# Editing a nanobody against a YCII-related protein

The target is a YCII-related domain-containing protein from Fundidesulfovibrio: MQADQTYLMLFEPNRPDFLQTMTDEERSVMTAHGAHCRELAAQGRVVLLGVCTDGAYGVLVFRAQSPEESRAFFEADPAVRAGIVTPRLHPFQVAMP

The starting binder is a 126-residue nanobody: EVQLVESGGGLVQPGGSLRLSCAASGRTSSIDNMAWFRQAPGQEREFVAGILSVGGFELYADSVRGRFTNSRDNSKNTLYLQMNSLRAEDTAVYYCAAVPRGSGRDVITASSFAYWGQGTLVTVSS

Predicted structure:
Amino acid sequence: MQADQTYLMLFEPNRPDFLQTMTDEERSVMTAHGAHCRELAAQGRVVLLGVCTDGAYGVLVFRAQSPEESRAFFEADPAVRAGIVTPRLHPFQVAMP
Amino acid sequence: EVQLVESGGGLVQPGGSLRLSCAASGRTSSIDNMAWFRQAPGQEREFVAGILSVGGFELYADSVRGRFTNSRDNSKNTLYLQMNSLRAEDTAVYYCAAVPRGSGRDVITASSFAYWGQGTLVTVSS
């Protein structure tokens, strides 16, 4: 049995006023991004998902079976592919809930 | 100008179900996050459920998680609340609310919301 590993993904918007100035096209891409994250949640792999209300970044803490699987997830993310956000992926240890 | 109109409230027995709708009209492109709040007599308005426009993520108050499901149909500019396993304590006027686009406000605090519907009454009684 391979133990799942925990990862931290940060989604940093490409501009500081993104939440205030998001275009309709960007909103559509972010909807697809949400569906992508919800698919991972349906597998029971999401520990935490949130959004900084000041627009700094989105936060996803999730489990994957390997570093390769964790990278595949963010590389397939519609918002990453569209260049709207810059992803930052790190191995991560939850210390408290 | 944005208008929010709720419908679907009514009288239902404990354990029953209701589906609320909130139709948004007017300058709907100026709406960001949407949410449901409720207010029982003598109580403060409380958050029930919401949907973030960023990613379409759903939020729920602990008291309704697992029983209520909210969703948004962008083609109809309509927010829905499916309410299952209703209890007497769910009796309240239910309000639809929306945050203005670009406001950056959170979605669980009533003061963050600029647009409100008139409310629809849900009564859960035997």

The site spans helical target residues L19, Q20, D24, R27, M30, T31, H33, G34, C37 and R38, strand residues L49 and V51, and loop residues M22, T53 and D54. Numbering runs sequentially along each chain, without an antibody scheme.

All structures and binding effects here were computed, not measured. Each mutant was built on, and compared with, the best design so far (the baseline).

## 1. S53Q+G56Q

S53Q+G56Q improved predicted affinity and became the baseline. In CDR2, Q53 only grazed target R27, losing serine's hydrogen bond, while Q56 kept the backbone hydrogen bond to target R38. Binder V54 and R101 gained packing against target M22 and R27, respectively. That may explain the improvement, though neither edit was tested alone.

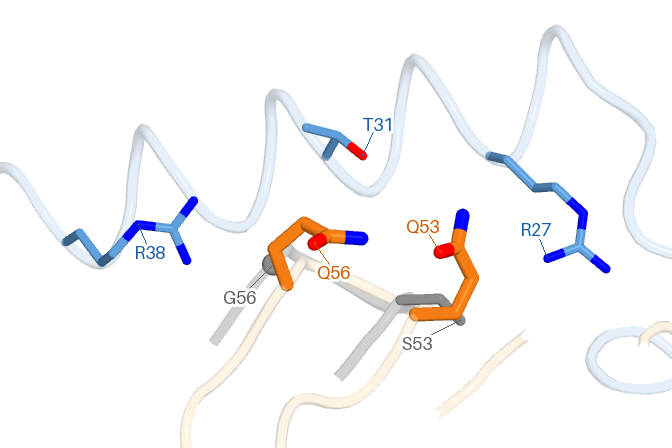
S53Q+G56Q near target R27, T31 and R38, with old side chains gray, new ones orange and target residues blue. In every panel, a dashed line is a polar contact in that particular model; the description keeps to bonds found in a majority of the models.

## 2. V54G

V54G left the modelled hold on the target far looser, with no reliable pose. Valine had rested against target M22 and M30. Glycine removes that hydrophobic contact and adds flexibility to CDR2, probably both costly.

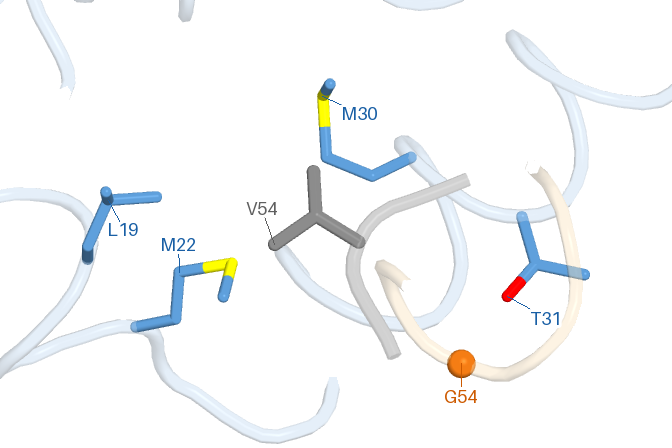
V54G laid onto the baseline pose, beside target L19, M22, M30 and T31.

## 3. D32E+V54S

With D32E+V54S, predicted affinity fell sharply and no convincing complex emerged. D32 in CDR1 had formed a salt bridge with target R27, and glutamate keeps the charge but reaches farther. Serine is small and polar for the methionines that V54 had touched, so it alone might account for the loss.

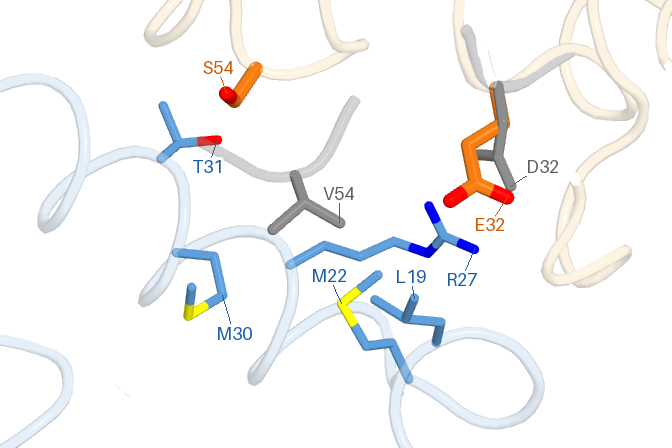
D32E+V54S laid onto the baseline pose, near target M22, R27 and M30.

## 4. L52S+Q53L

L52S+Q53L was predicted to weaken binding greatly. Binder L52 had packed against target V51, whereas Q53 only brushed target R27. Losing the leucine's hydrophobic contact is a plausible cause, but the new pose was too uncertain to tell.

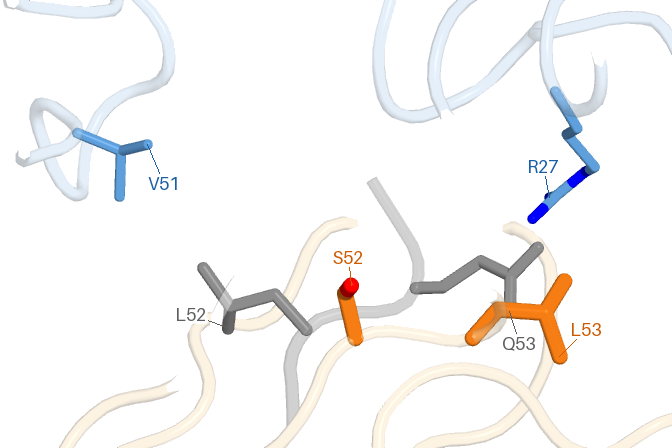
L52S+Q53L laid onto the baseline pose, beside target R27 and V51.

## 5. D32Y+G102Q

D32Y+G102Q appeared to compromise modelled binding severely, leaving no trustworthy pose. Tyrosine lacks the charge for a salt bridge to target R27. Glutamine added bulk in CDR3, where glycine had skimmed target Q20 and R27. Either could have mattered.

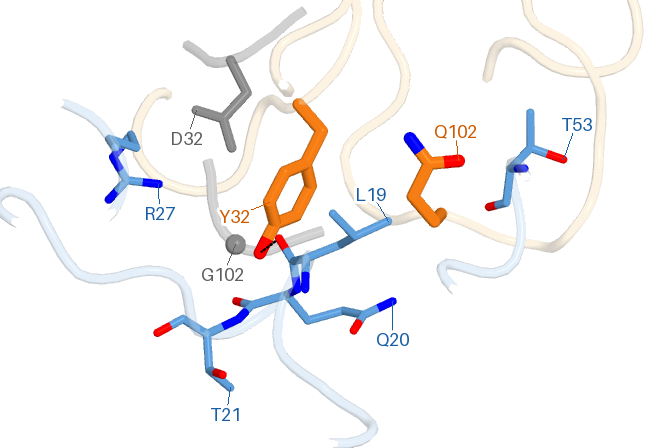
D32Y+G102Q near target L19, Q20 and R27.

## 6. F57L+S103T

F57L+S103T brought a decline in predicted affinity. The F57 ring in CDR2 had packed against target H33, G34, C37 and L49, but leucine only lightly touched G34, R38, L49 and V51. Binder position 103 grazed target Q20 before and after, so the lost ring was the likelier cause.

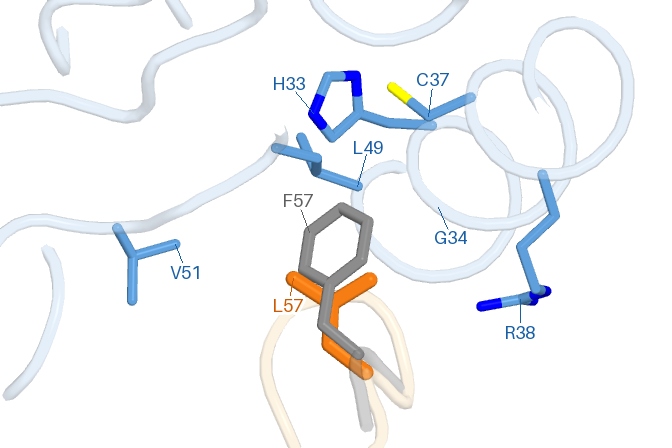
F57L among target H33, G34, C37, R38, L49 and V51.

## 7. F57V+S103P

F57V+S103P left the predicted grip much looser, without a dependable pose. Valine is shorter still than leucine and probably could not fill the ring's space. Proline may also have constrained CDR3, where serine had brushed target Q20.

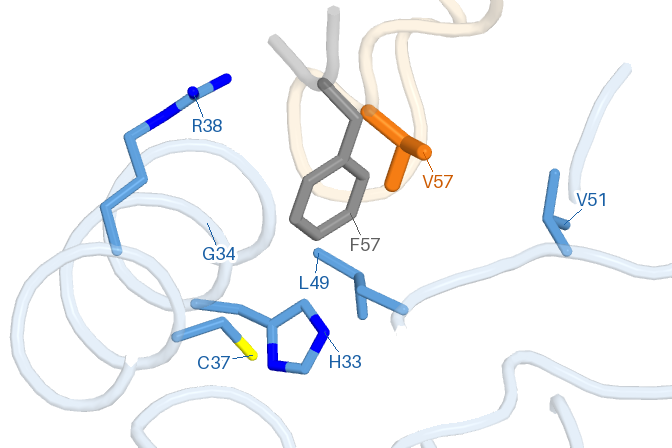
F57V among target H33, G34, C37, R38, L49 and V51.

## 8. G55V

G55V greatly improved predicted affinity and was carried forward. Valine kept glycine's backbone hydrogen bond to target R38 and added packing against target M30. Binder V54 gained packing on target R27 and a backbone hydrogen bond to T31, while binder F57 reached target V51. This single edit seems to have filled a hydrophobic gap and seated CDR2 more snugly.

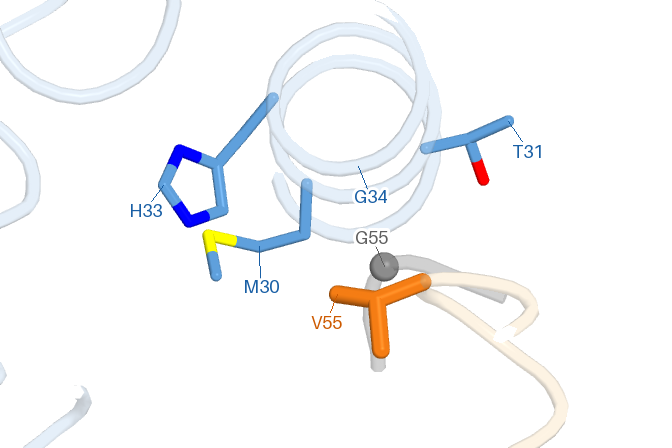
G55V beside target M30, T31, H33 and G34.

## 9. V54T+S103T

V54T+S103T was an affinity-reducing change in the model. Binder T54 kept the contacts with target R27, M30 and T31 and added a hydrogen bond to R27, but lost the packing on M22. T103 still only grazed target Q20. Threonine is shaped like valine, so the result suggests a preference for a nonpolar side chain at 54, though S103T may have contributed.

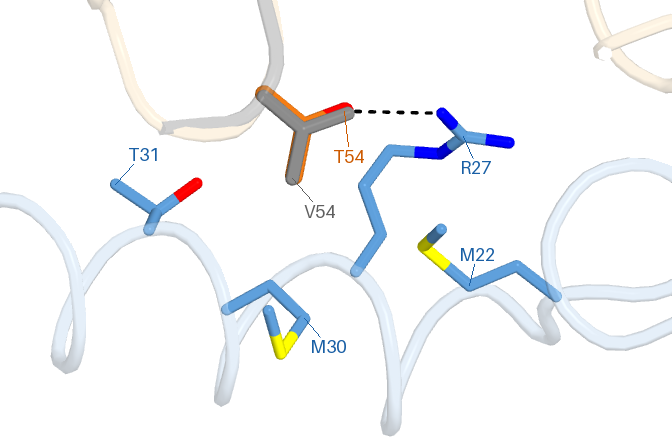
V54T beside target M22, R27, M30 and T31.

## 10. G104N+T109A

G104N+T109A appeared to boost computed binding and became the baseline. Glycine had barely reached target L19 and Q20, while asparagine packed on L19 and made a backbone hydrogen bond to Q20. Binder D106 and V107 gained hydrogen bonds to target T53, V107 backbone to backbone and with added packing. Binder position 109 had no consistent contact either way, but T109A could have helped CDR3 settle indirectly.

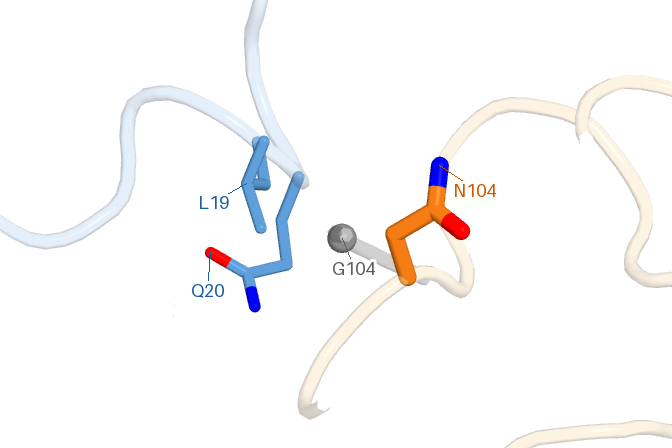
G104N beside target L19 and Q20.

## 11. L59R+R105T

L59R+R105T caused a steep decline in predicted affinity, with no credible pose. Binder L59 had packed on target V51, an unpromising neighbour for a charged arginine. Binder R105 had only skimmed target L19, Q20, T53 and D54, although its charge may have complemented D54.

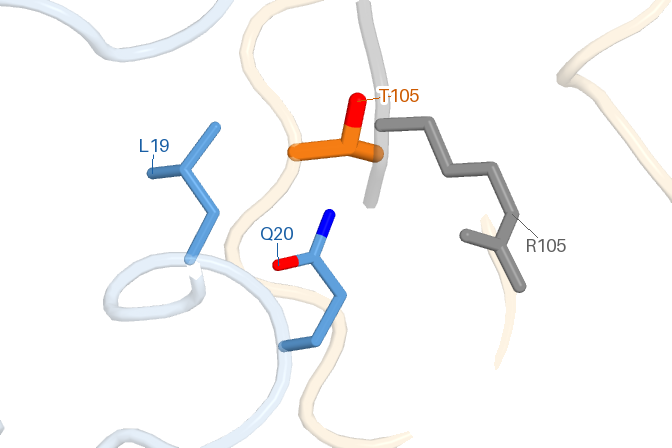
R105T laid onto the baseline pose, beside target L19 and Q20.

## 12. D32S+R101Q

D32S+R101Q greatly loosened the modelled hold, and no pose could be trusted. Binder D32 had paired with target R27. Binder R101 had paired with target D24 and packed against R27 despite their like charges. Neutral replacements can form neither salt bridge, which probably explains the loss.

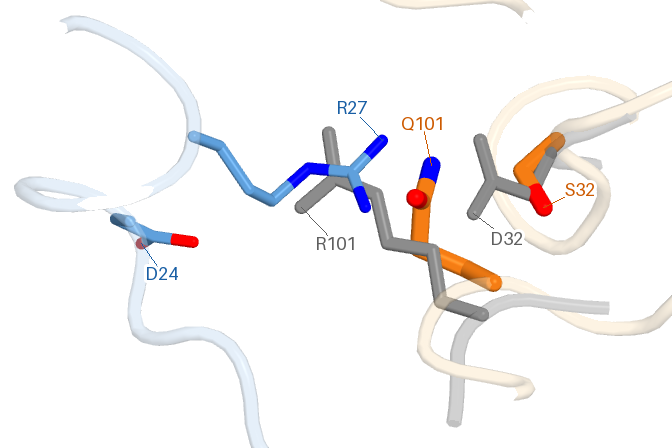
D32S+R101Q laid onto the baseline pose, beside target D24 and R27.

## 13. N104F+D106L

With N104F+D106L, predicted affinity was much diminished. F104 still packed on target L19 and L106 packed on target V51 and T53, but the hydrogen bonds to Q20 and T53 vanished. Binder V107 lost its T53 contacts, and Q56 its bond to target R38. Extra hydrophobic contact, including binder V54 returning to target M22, apparently could not compensate.

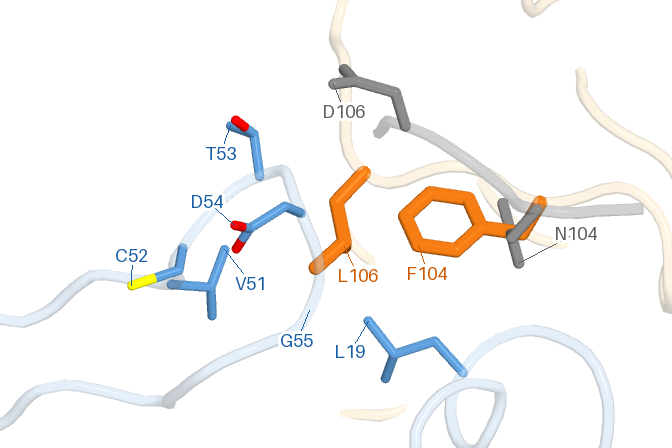
N104F+D106L near target L19, V51, T53 and D54.

## 14. L52K+R101Y

L52K+R101Y was strongly affinity-reducing in the prediction and yielded no reliable pose. Lysine brought charge to where leucine had packed on target V51, and tyrosine could not replace the salt bridge to target D24. Both are plausible causes.

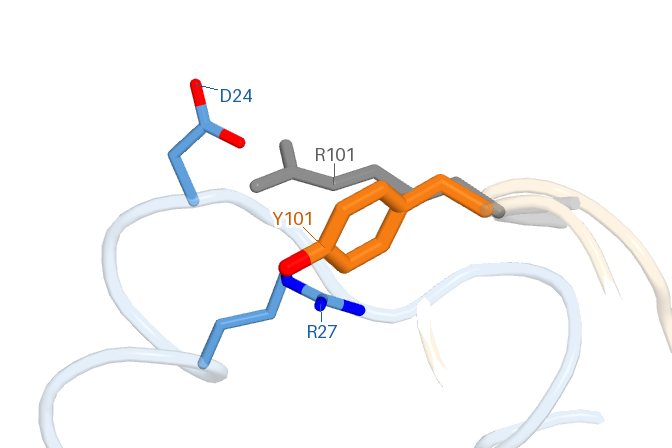
R101Y laid onto the baseline pose, beside target D24 and R27.

## 15. F57M+G102R

F57M+G102R appeared to weaken modelled binding. Methionine kept the packing on target L49 and V51 but lost G34 and C37, although binder V54 regained target M22. Binder R102, like glycine, merely brushed target Q20. A flexible chain seems to have covered this patch less well than a ring.

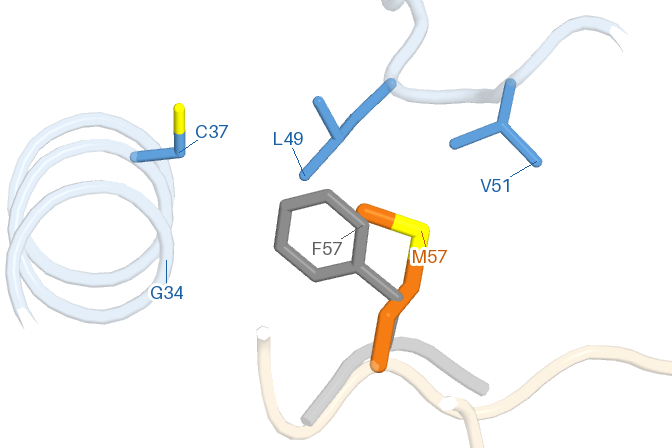
F57M among target G34, C37, L49 and V51.

## 16. D32Y+F57L

D32Y+F57L produced a large decline in predicted affinity and no convincing pose. It removed both the charge facing target R27 and the ring against target G34, C37, L49 and V51. Both edits had featured in earlier declines, but neither was ever tested alone.

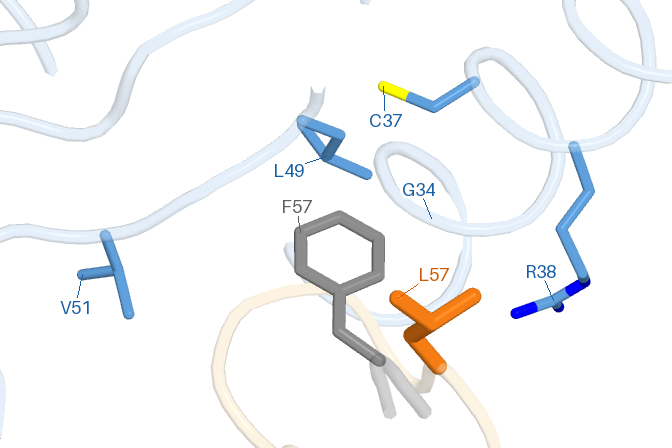
F57L among target G34, C37, R38, L49 and V51.

## What this target wants from a binder

The best design was mutant 10, carrying S53Q+G55V+G56Q+G104N+T109A. Its predicted binding was far better than the starting design's, with moderate confidence in the interface.

Its sequence: EVQLVESGGGLVQPGGSLRLSCAASGRTSSIDNMAWFRQAPGQEREFVAGILQVVQFELYADSVRGRFTNSRDNSKNTLYLQMNSLRAEDTAVYYCAAVPRGSNRDVIAASSFAYWGQGTLVTVSS

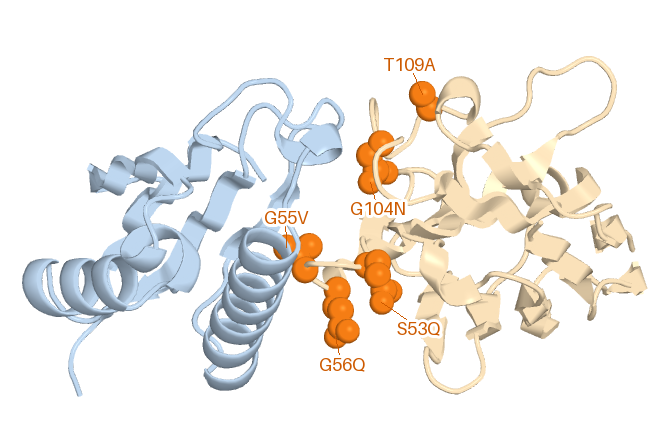
The whole complex, with the target pale blue, the binder pale orange and side chains changed from the start as orange spheres.

The predictions favor a hydrophobic CDR2: valines at 54 and 55 against target M30, phenylalanine at 57 across target G34, C37, L49 and V51, and leucines at 52 and 59 on target V51. The backbone of this loop also hydrogen-bonds to target T31 and R38.

Around it, they favor polar partners: binder D32 for target R27, binder R101 for target D24, and binder N104 and D106 for target Q20 and T53. Binder V107 and I108 add packing on T53.

They argue against shrinking the binder's side chains at 54 or 57, putting polar or charged residues at 52, 54 or 59, removing either salt bridge, and placing large hydrophobic residues at 104 and 106. The evidence is most direct at 54 and 55, the only positions edited alone.